# Nanobody mutations against a DUF721 domain-containing protein

The target is a DUF721 domain-containing protein from unclassified Alphaproteobacteria.

Target sequence: MKNFKKINELFSNITKQIYKRHDNNFLIILDNWKLIVGNHLSNKSFPKKLNKDNTLIVMVDNEYLLDFQYQTENFKKKINALLESNTICKIKY

Starting nanobody, numbered sequentially: QVQLVESGGGVVQPGRSLRLSCAASGSTGITLRMGWYRQAPGKQRELVASILYGGIIINYADSVKGRFTISRDNSKNTMYLQMNSLKPEDTAVYYCYALVAFEDSGGPYDWYLYWGQGTQVTVSS

Folding the sequences together gives this model.
């Protein structure tokens, strides 16, 4: 099953203006968020923005913030393995 | 558990072509990325080409751009590397690899990097 059905439905009627080069990395992260953080934490969070300095901004329900902070290095490793680079330097919540 | 089996290597003259295949078998994880690395004698393993899940993003090493083409048949769980205009510097053992995620019962995914055994490609006159 393709993981971007929801994204396609959301943007089917909108121009593709978010397909800038930097935004490709963000879209890859967004499309694979569940695989990166797991089923449970993906329901309590979403990636909001990838800054130009390669800081990933993540919105997290407050009651799960410590869980996310504890696993930050694991999430960075997964994201960078997915991008096959050392692109993400930090995650902010 | 995933097993990767390469095939298609051999000895060819410069300017000729080879097509490598990498068949994946085993448990039903989600393949996030597949690709090819190569290692020449005395050198470090280097990336040749890779495909991100779904085929959306394809990367090539500069030394092979325009000559090599990576492709994937998801229905067969098989990846291919078409190598055209081969040069002596392409001589190496070629390894396929796969980054695979396995779901634990509603928990986090465990990610594994799998390697094939390698197939020799030799380009010499």
């Amino acid at each position: 099953m393709k993981n971007f059905k929801k994204i396609n439905e959301l943007f089917s009627n909108i121009t593709k203006q978010i397909y800038k080069r930097h935004d490709n990395n963000f879209l890859i992260i967004l499309d694979n968020w569940k695989l990166i953080v797991g089923n449970h934490l993906s329901n309590k969070s979403f990636p909001k923005k990838l800054n130009k300095d390669n800081t990933l901004i993540v919105m997290v329900d407050n009651e799960y913030l410590l869980d996310f902070q504890y696993q930050t290095e694991n999430f960075k490793k997964k994201i960078n393995a997915l991008l096959e680079s050392n692109t993400i330097c930090k995650i902010k919540y | 558990q995933v097993q990767l089996v390469e095939s298609g290597g051999g000895v060819v003259q410069p300017g000729r072509s080879l097509r490598l295949s990498c068949a994946a078998s085993g448990s039903t994880g989600i393949t996030l990325r597949m690709g090819w690395y190569r290692q020449a004698p005395g050198k470090q393993r280097e990336l040749v080409a890779s495909i991100l899940y779904g085929g959306i993003i394809i990367n090539y090493a500069d030394s092979v751009k325009g000559r090599f083409t990576i492709s994937r048949d998801n229905s067969k769980n098989t990846m291919y590397l078409q190598m055209n205009s081969l040069k002596p510097e392409d001589t190496a053992v070629y390894y396929c690899y796969a980054l695979v995620a396995f779901e634990d019962s509603g928990g986090p995914y465990d990610w594994y990097l799998y390697w094939g055994q390698g197939t020799q490609v030799t380009v010499s006159s």

All structures and outcomes here are computed predictions, untested by experiment.

## Around target Glu84 and the neighboring helices

Q: The starting nanobody is the first template. Its Ser50 and Tyr97 hydrogen-bond to target Glu84, Leu52 rests against target Ile28 and Leu82, and Ile56 has no steady contact. What follows from arginine in place of Ser50, phenylalanine in place of both Leu52 and Tyr97, and valine in place of Ile56?

A: Predicted binding is reduced, with no reliable pose. Phenylalanine lacks tyrosine's hydrogen-bonding hydroxyl and arginine may crowd the site, but no mutation is isolated.

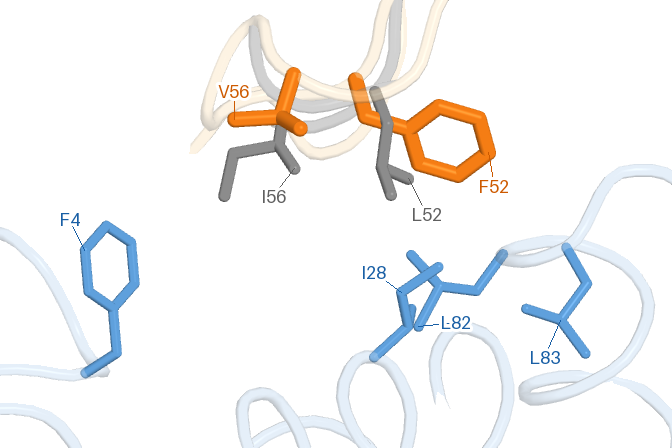
Valine 56 and phenylalanine 52 overlaid near target Ile28 and Leu82, with old side chains gray, new ones orange and target residues blue. Dashes in these pictures mark polar contacts in a single prediction; the text goes by what most predictions agree on, which may be fewer bonds.

Q: Binder Leu99 touches target Ala81 and Glu103 hydrogen-bonds to target Asn39, while Tyr53 and Gly106 lack steady partners. What about phenylalanine in place of Tyr53, isoleucine in place of Leu99, tryptophan in place of Glu103 and glutamine in place of Gly106?

A: Predicted affinity is lower. The variant's placement is uncertain, so a broken bond to target Asn39 is only a guess.

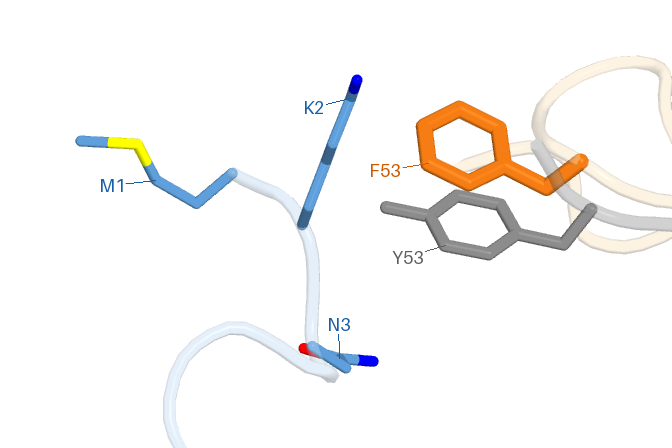
Phenylalanine in place of Tyr53, overlaid near target Met1, Lys2 and Asn3.

Q: How does the template respond to tyrosine in place of Ser50, a partner of target Glu84, and serine in place of the unengaged Gly106?

A: Predicted binding is reduced. No dependable pose emerges, perhaps because a ring fits poorly in serine's space.

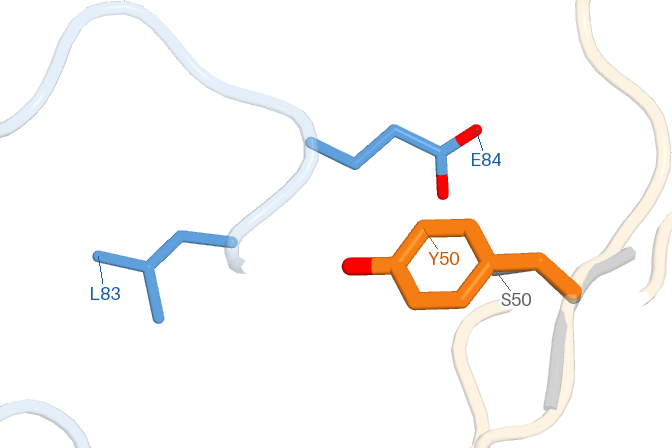
Tyrosine in place of Ser50, overlaid near target Leu83 and Glu84.

Q: Binder Ile57 touches target Ile28. Trp111 lies against target Leu35, Ile36, Lys78 and Leu82, hydrogen-bonding to the Leu35 backbone. What do proline in place of Ile57 and aspartate in place of Trp111 do?

A: The variant has lower predicted affinity and no settled pose. Aspartate probably suits this greasy patch poorly, though proline could also distort CDR2.

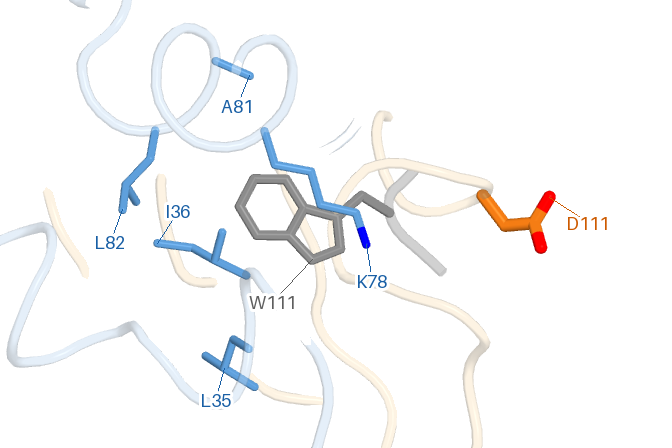
Aspartate in place of Trp111, overlaid among target Leu35, Ile36, Lys78 and Leu82.

Q: What happens with glutamate in place of Leu52, which touches target Ile28 and Leu82, and phenylalanine in place of Leu99, which touches target Ala81?

A: Predicted binding is reduced, and the docking is uncertain. Either charge against nonpolar side chains or added bulk could be responsible.

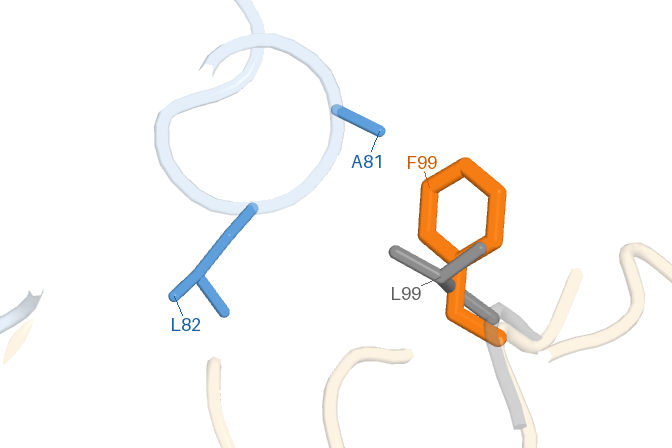
Phenylalanine in place of Leu99, overlaid near target Ala81 and Leu82.

## The flanks of the binding loops

Q: Binder Ile58 has no steady contact, and Pro108 grazes target Gly38. What comes of leucine in place of Ile58 and asparagine in place of Pro108?

A: Predicted affinity is much higher, and this variant becomes the template. In a shifted pose, Leu58 meets target Leu83, while Asn108 brushes target Val37 and Gly38. Binder Arg33 gains a hydrogen bond to the target's Ala81 backbone and Asn59 gains one to target Glu84, although Ile57 leaves target Ile28. Better seating along this stretch probably helps, but neither mutation earns sole credit.

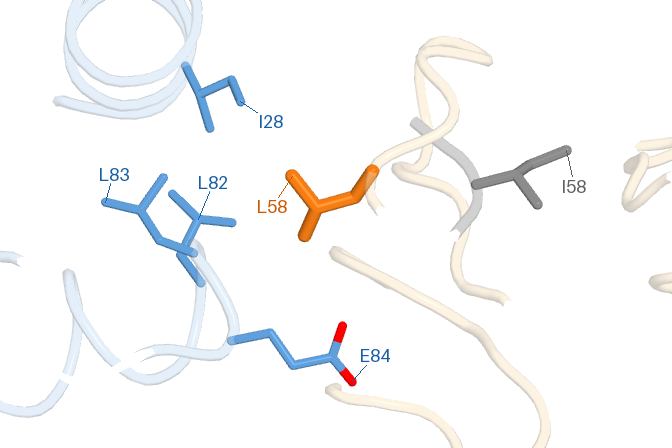
Leucine in place of Ile58, near target Ile28, Leu82, Leu83 and Glu84.

Q: Neither Tyr53 nor Leu113 steadily contacts the target. What is the effect of glycine in place of Tyr53 and aspartate in place of Leu113?

A: Predicted binding is reduced. The pose moves, returning Ile57 to target Ile28 but separating Leu58 from target Leu83 and breaking Tyr97's bond to target Glu84. Glycine may act indirectly by loosening CDR2.

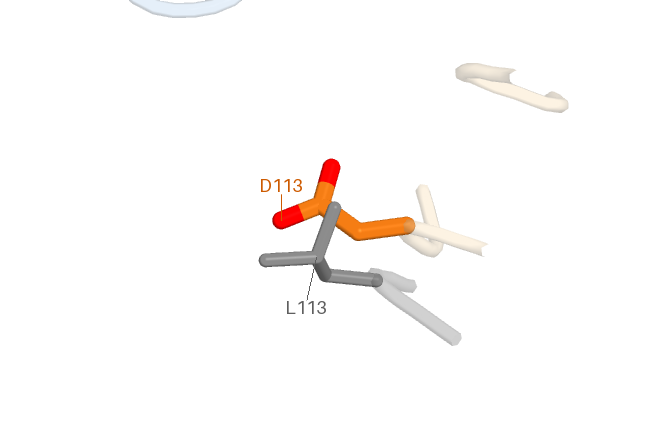
Aspartate in place of Leu113, with no target residue close enough to draw.

Q: Binder Ile30 leans on target Leu35, and Tyr97 hydrogen-bonds to target Glu84. How do methionine in place of Ile30 and histidine in place of Tyr97 fare?

A: Predicted affinity is lower. Both new residues only skim those partners, suggesting that methionine fits less snugly and histidine is too short.

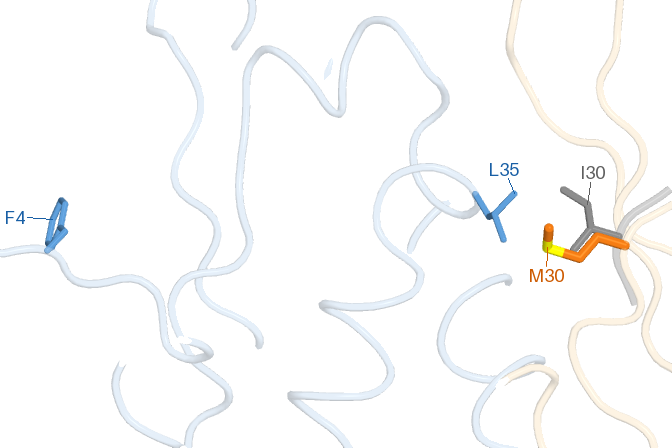
Methionine in place of Ile30, near target Phe4 and Leu35.

Q: Binder Tyr109 lies against target Lys34 and Leu35, hydrogen-bonds to target Asn39, and bonds through its backbone to target Lys78. What about valine in place of Tyr109, with tyrosine in place of Leu99 beside target Ala81?

A: Predicted binding is sharply reduced, leaving no trustworthy pose. Valine lacks the ring's reach and hydroxyl, and tyrosine may overfill position 99.

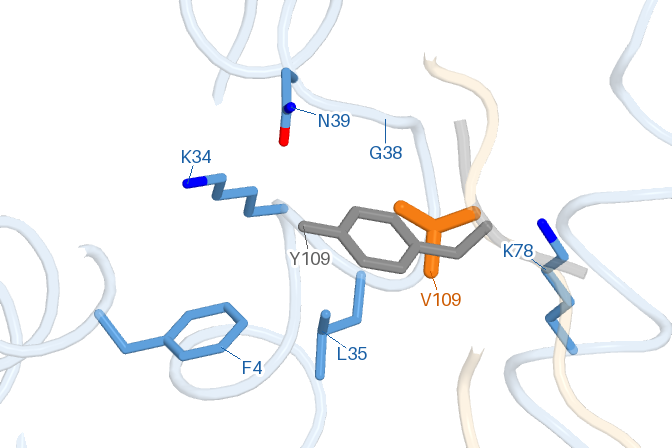
Valine in place of Tyr109, overlaid near target Lys34, Leu35, Asn39 and Lys78.

Q: Binder Arg33 forms a salt bridge with target Glu84 and bonds to the target's Ala81 and Leu82 backbones. Ser50 bonds to target Glu84, Leu58 touches target Leu83, and Asn108 brushes target Val37 and Gly38. What follows from lysine in place of Arg33, histidine in place of Ser50, methionine in place of Leu58 and phenylalanine in place of Asn108?

A: The result is lower predicted affinity. Lys33 and His50 preserve the old bonds, while in a shifted pose Met58 meets target Lys16 and Phe108 meets target Val37 and Leu41. Despite further packing gains, Asn59 loses target Glu84 and Leu99 loses target Ala81, which may matter more.

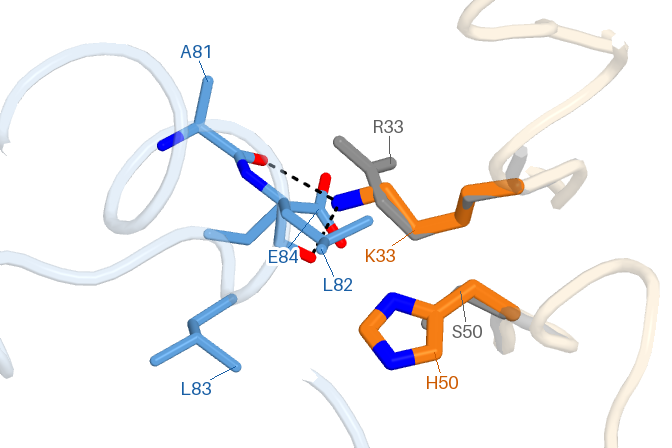
Lysine 33 and histidine 50 near target Ala81 through Glu84, with the template overlaid.

## From target Ile28 to Asn39

Q: Binder Gly107 bonds backbone to backbone with target Asn39, and Tyr109 contacts target Lys34, Leu35, Asn39 and Lys78. What do alanine in place of Gly107 and tryptophan in place of Tyr109 bring?

A: Predicted binding is reduced. The hydrogen bonds survive and Ala107 adds packing against target Asn39, but Trp109 misses target Lys34. That loss, or strain from replacing glycine, may explain it.

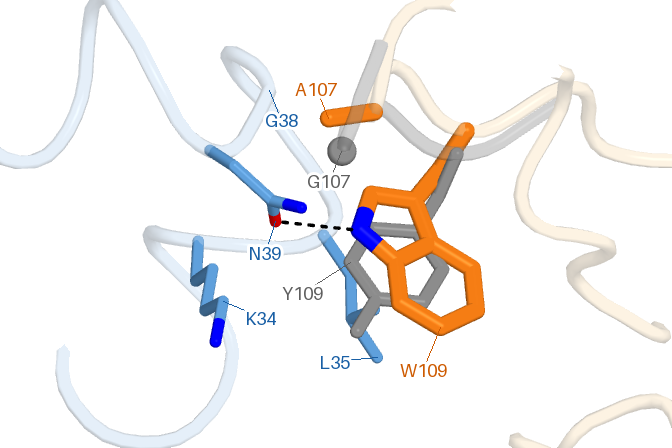
Alanine 107 and tryptophan 109 near target Lys34, Leu35 and Asn39, with the template overlaid.

Q: What happens with arginine in place of both Tyr53 and Ile56, asparagine in place of Asp104 and alanine in place of Ser105, all positions without steady target contact?

A: Predicted binding is improved, and all four mutations join the template. Arg53 hydrogen-bonds to target Asn32 and the Asp31 backbone, while Arg56 lies against target Ile28. Asn104 and Ala105 remain unengaged, so the arginines, with their long stems and hydrogen-donating tips, are the likelier contributors.

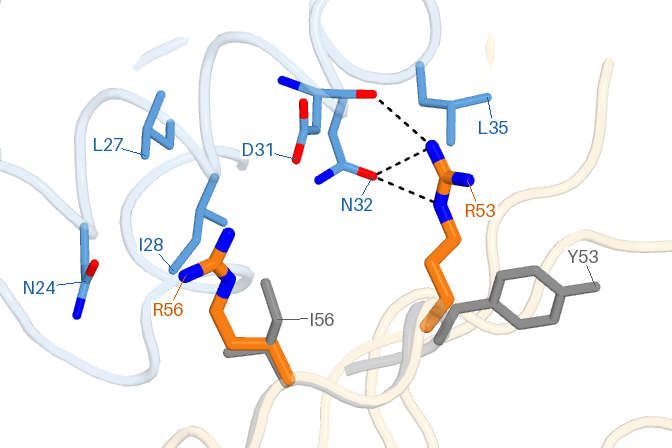
Arginines 53 and 56 near target Ile28, Asp31 and Asn32, with the previous template overlaid.

## CDR3 and its surroundings

Q: In this template, Asp110 forms a salt bridge with target Lys6, and Trp111 contacts target Ile7 as well as its helical patch. What about tyrosine in place of Asp110 and threonine in place of Trp111?

A: Predicted affinity is far lower, with no reliable placement. Threonine probably cannot fill tryptophan's space, and removing the charge at 110 may add to the cost.

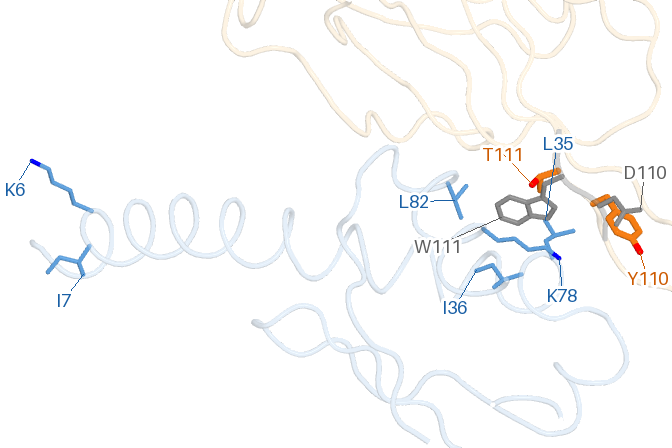
Tyrosine 110 and threonine 111 with target Lys6, Ile7, Leu35 and Leu82.

Q: Binder Ser50 bonds to target Glu84, and the Gly107 backbone to target Asn39. How do tyrosine in place of Ser50 and glutamine in place of Gly107 fare?

A: Predicted binding is greatly reduced. Gln107 keeps the bond between backbones, but Tyr50 only grazes target Leu83 and Glu84, which binder Leu58 and Asn59 respectively release. The ring plausibly pushes this part of CDR2 away.

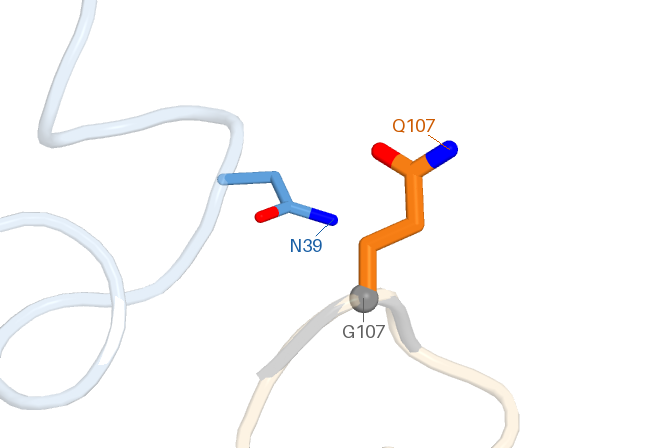
Glutamine in place of Gly107, beside target Asn39.

Q: Binder Leu58 now contacts target Arg21 and Leu83, while Tyr109 still hydrogen-bonds to target Asn39. What results from glutamine in place of Leu58 and phenylalanine in place of Tyr109?

A: This variant's predicted affinity is lower. Phe109 keeps its packing but loses that bond, and Gln58 finds no steady partner. Binder Asn59 also loses target Glu84, and Trp115 loses target Asn3 and Phe4. Both the hydroxyl and the nonpolar leucine may be useful.

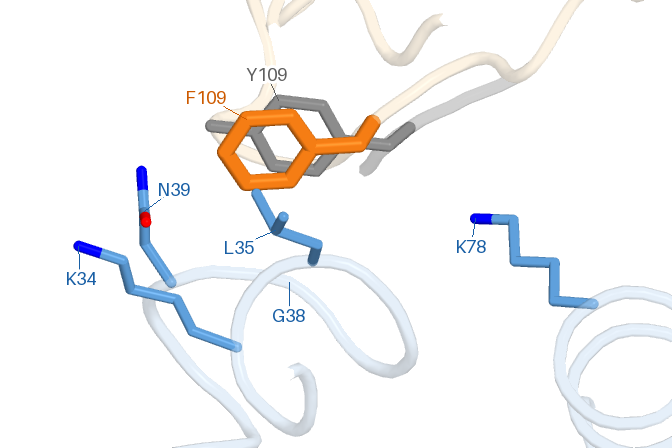
Phenylalanine in place of Tyr109, near target Lys34, Leu35 and Asn39.

Q: Binder Tyr112 rests on target Phe4 and Lys6, and Leu113 now bonds backbone to backbone with target Lys5. What do lysine in place of Tyr112 and aspartate in place of Leu113 do?

A: Predicted affinity is higher, and both mutations are kept. Neither new residue steadily touches the target. The pose shifts, binder Tyr37 replaces Tyr97 as a partner of target Glu84, and Leu99 and Asp110 lose their packing against target Ile7 and Lys6, respectively. These contacts do not clearly explain the gain, and Asp113 earlier accompanied a loss, so context probably matters.

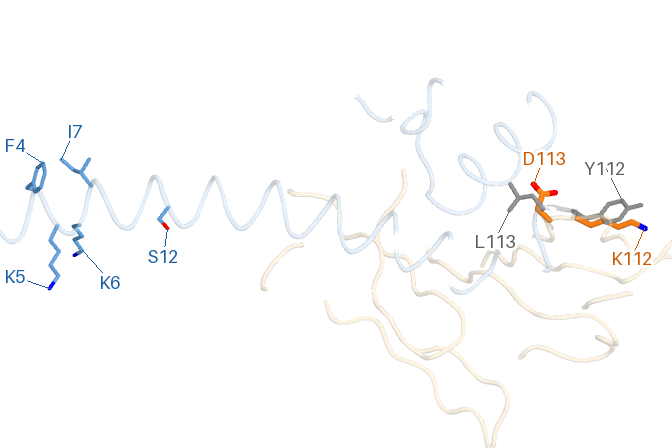
Lysine 112 and aspartate 113 with target Phe4, Lys5, Lys6 and Ile7.

## The whole interface

That last variant is the best overall, with predicted binding greatly improved over the start. It carries Arg53, Arg56, Leu58, Asn104, Ala105, Asn108, Lys112 and Asp113.

Final sequence: QVQLVESGGGVVQPGRSLRLSCAASGSTGITLRMGWYRQAPGKQRELVASILRGGRILNYADSVKGRFTISRDNSKNTMYLQMNSLKPEDTAVYYCYALVAFENAGGNYDWKDYWGQGTQVTVSS

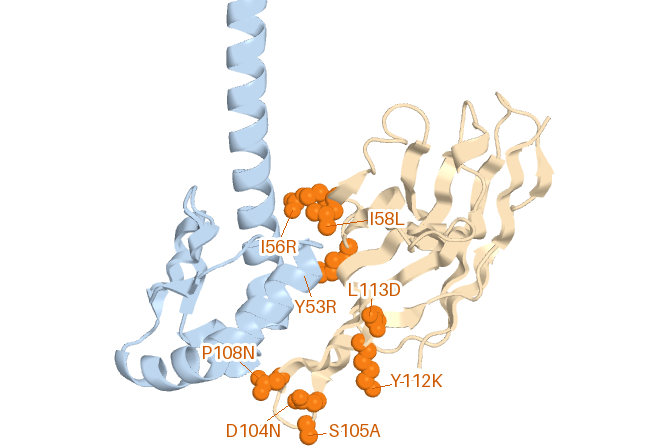
The final complex, with the target pale blue, the binder pale orange and mutated side chains as orange spheres.

The predictions favor a binder that surrounds target Glu84 with a positive charge at 33 and hydrogen-bond donors such as Tyr37, Asn59 and the small Ser50, while Leu58 covers target Leu83. They favor tryptophan at 111 against target Leu35, Ile36, Lys78 and Leu82, supported by aliphatic residues at 30, 52 and 99. Near target Asn39 they prefer glycine at 107 and tyrosine at 109, and long arginines at 53 and 56 appear to suit the helix bearing target Ile28 and Asn32.

They disfavor bulk at 50, rings at 99, small residues at 109 or 111, and acidic side chains on the nonpolar patch. Because every variant combines mutations, each preference remains an inference.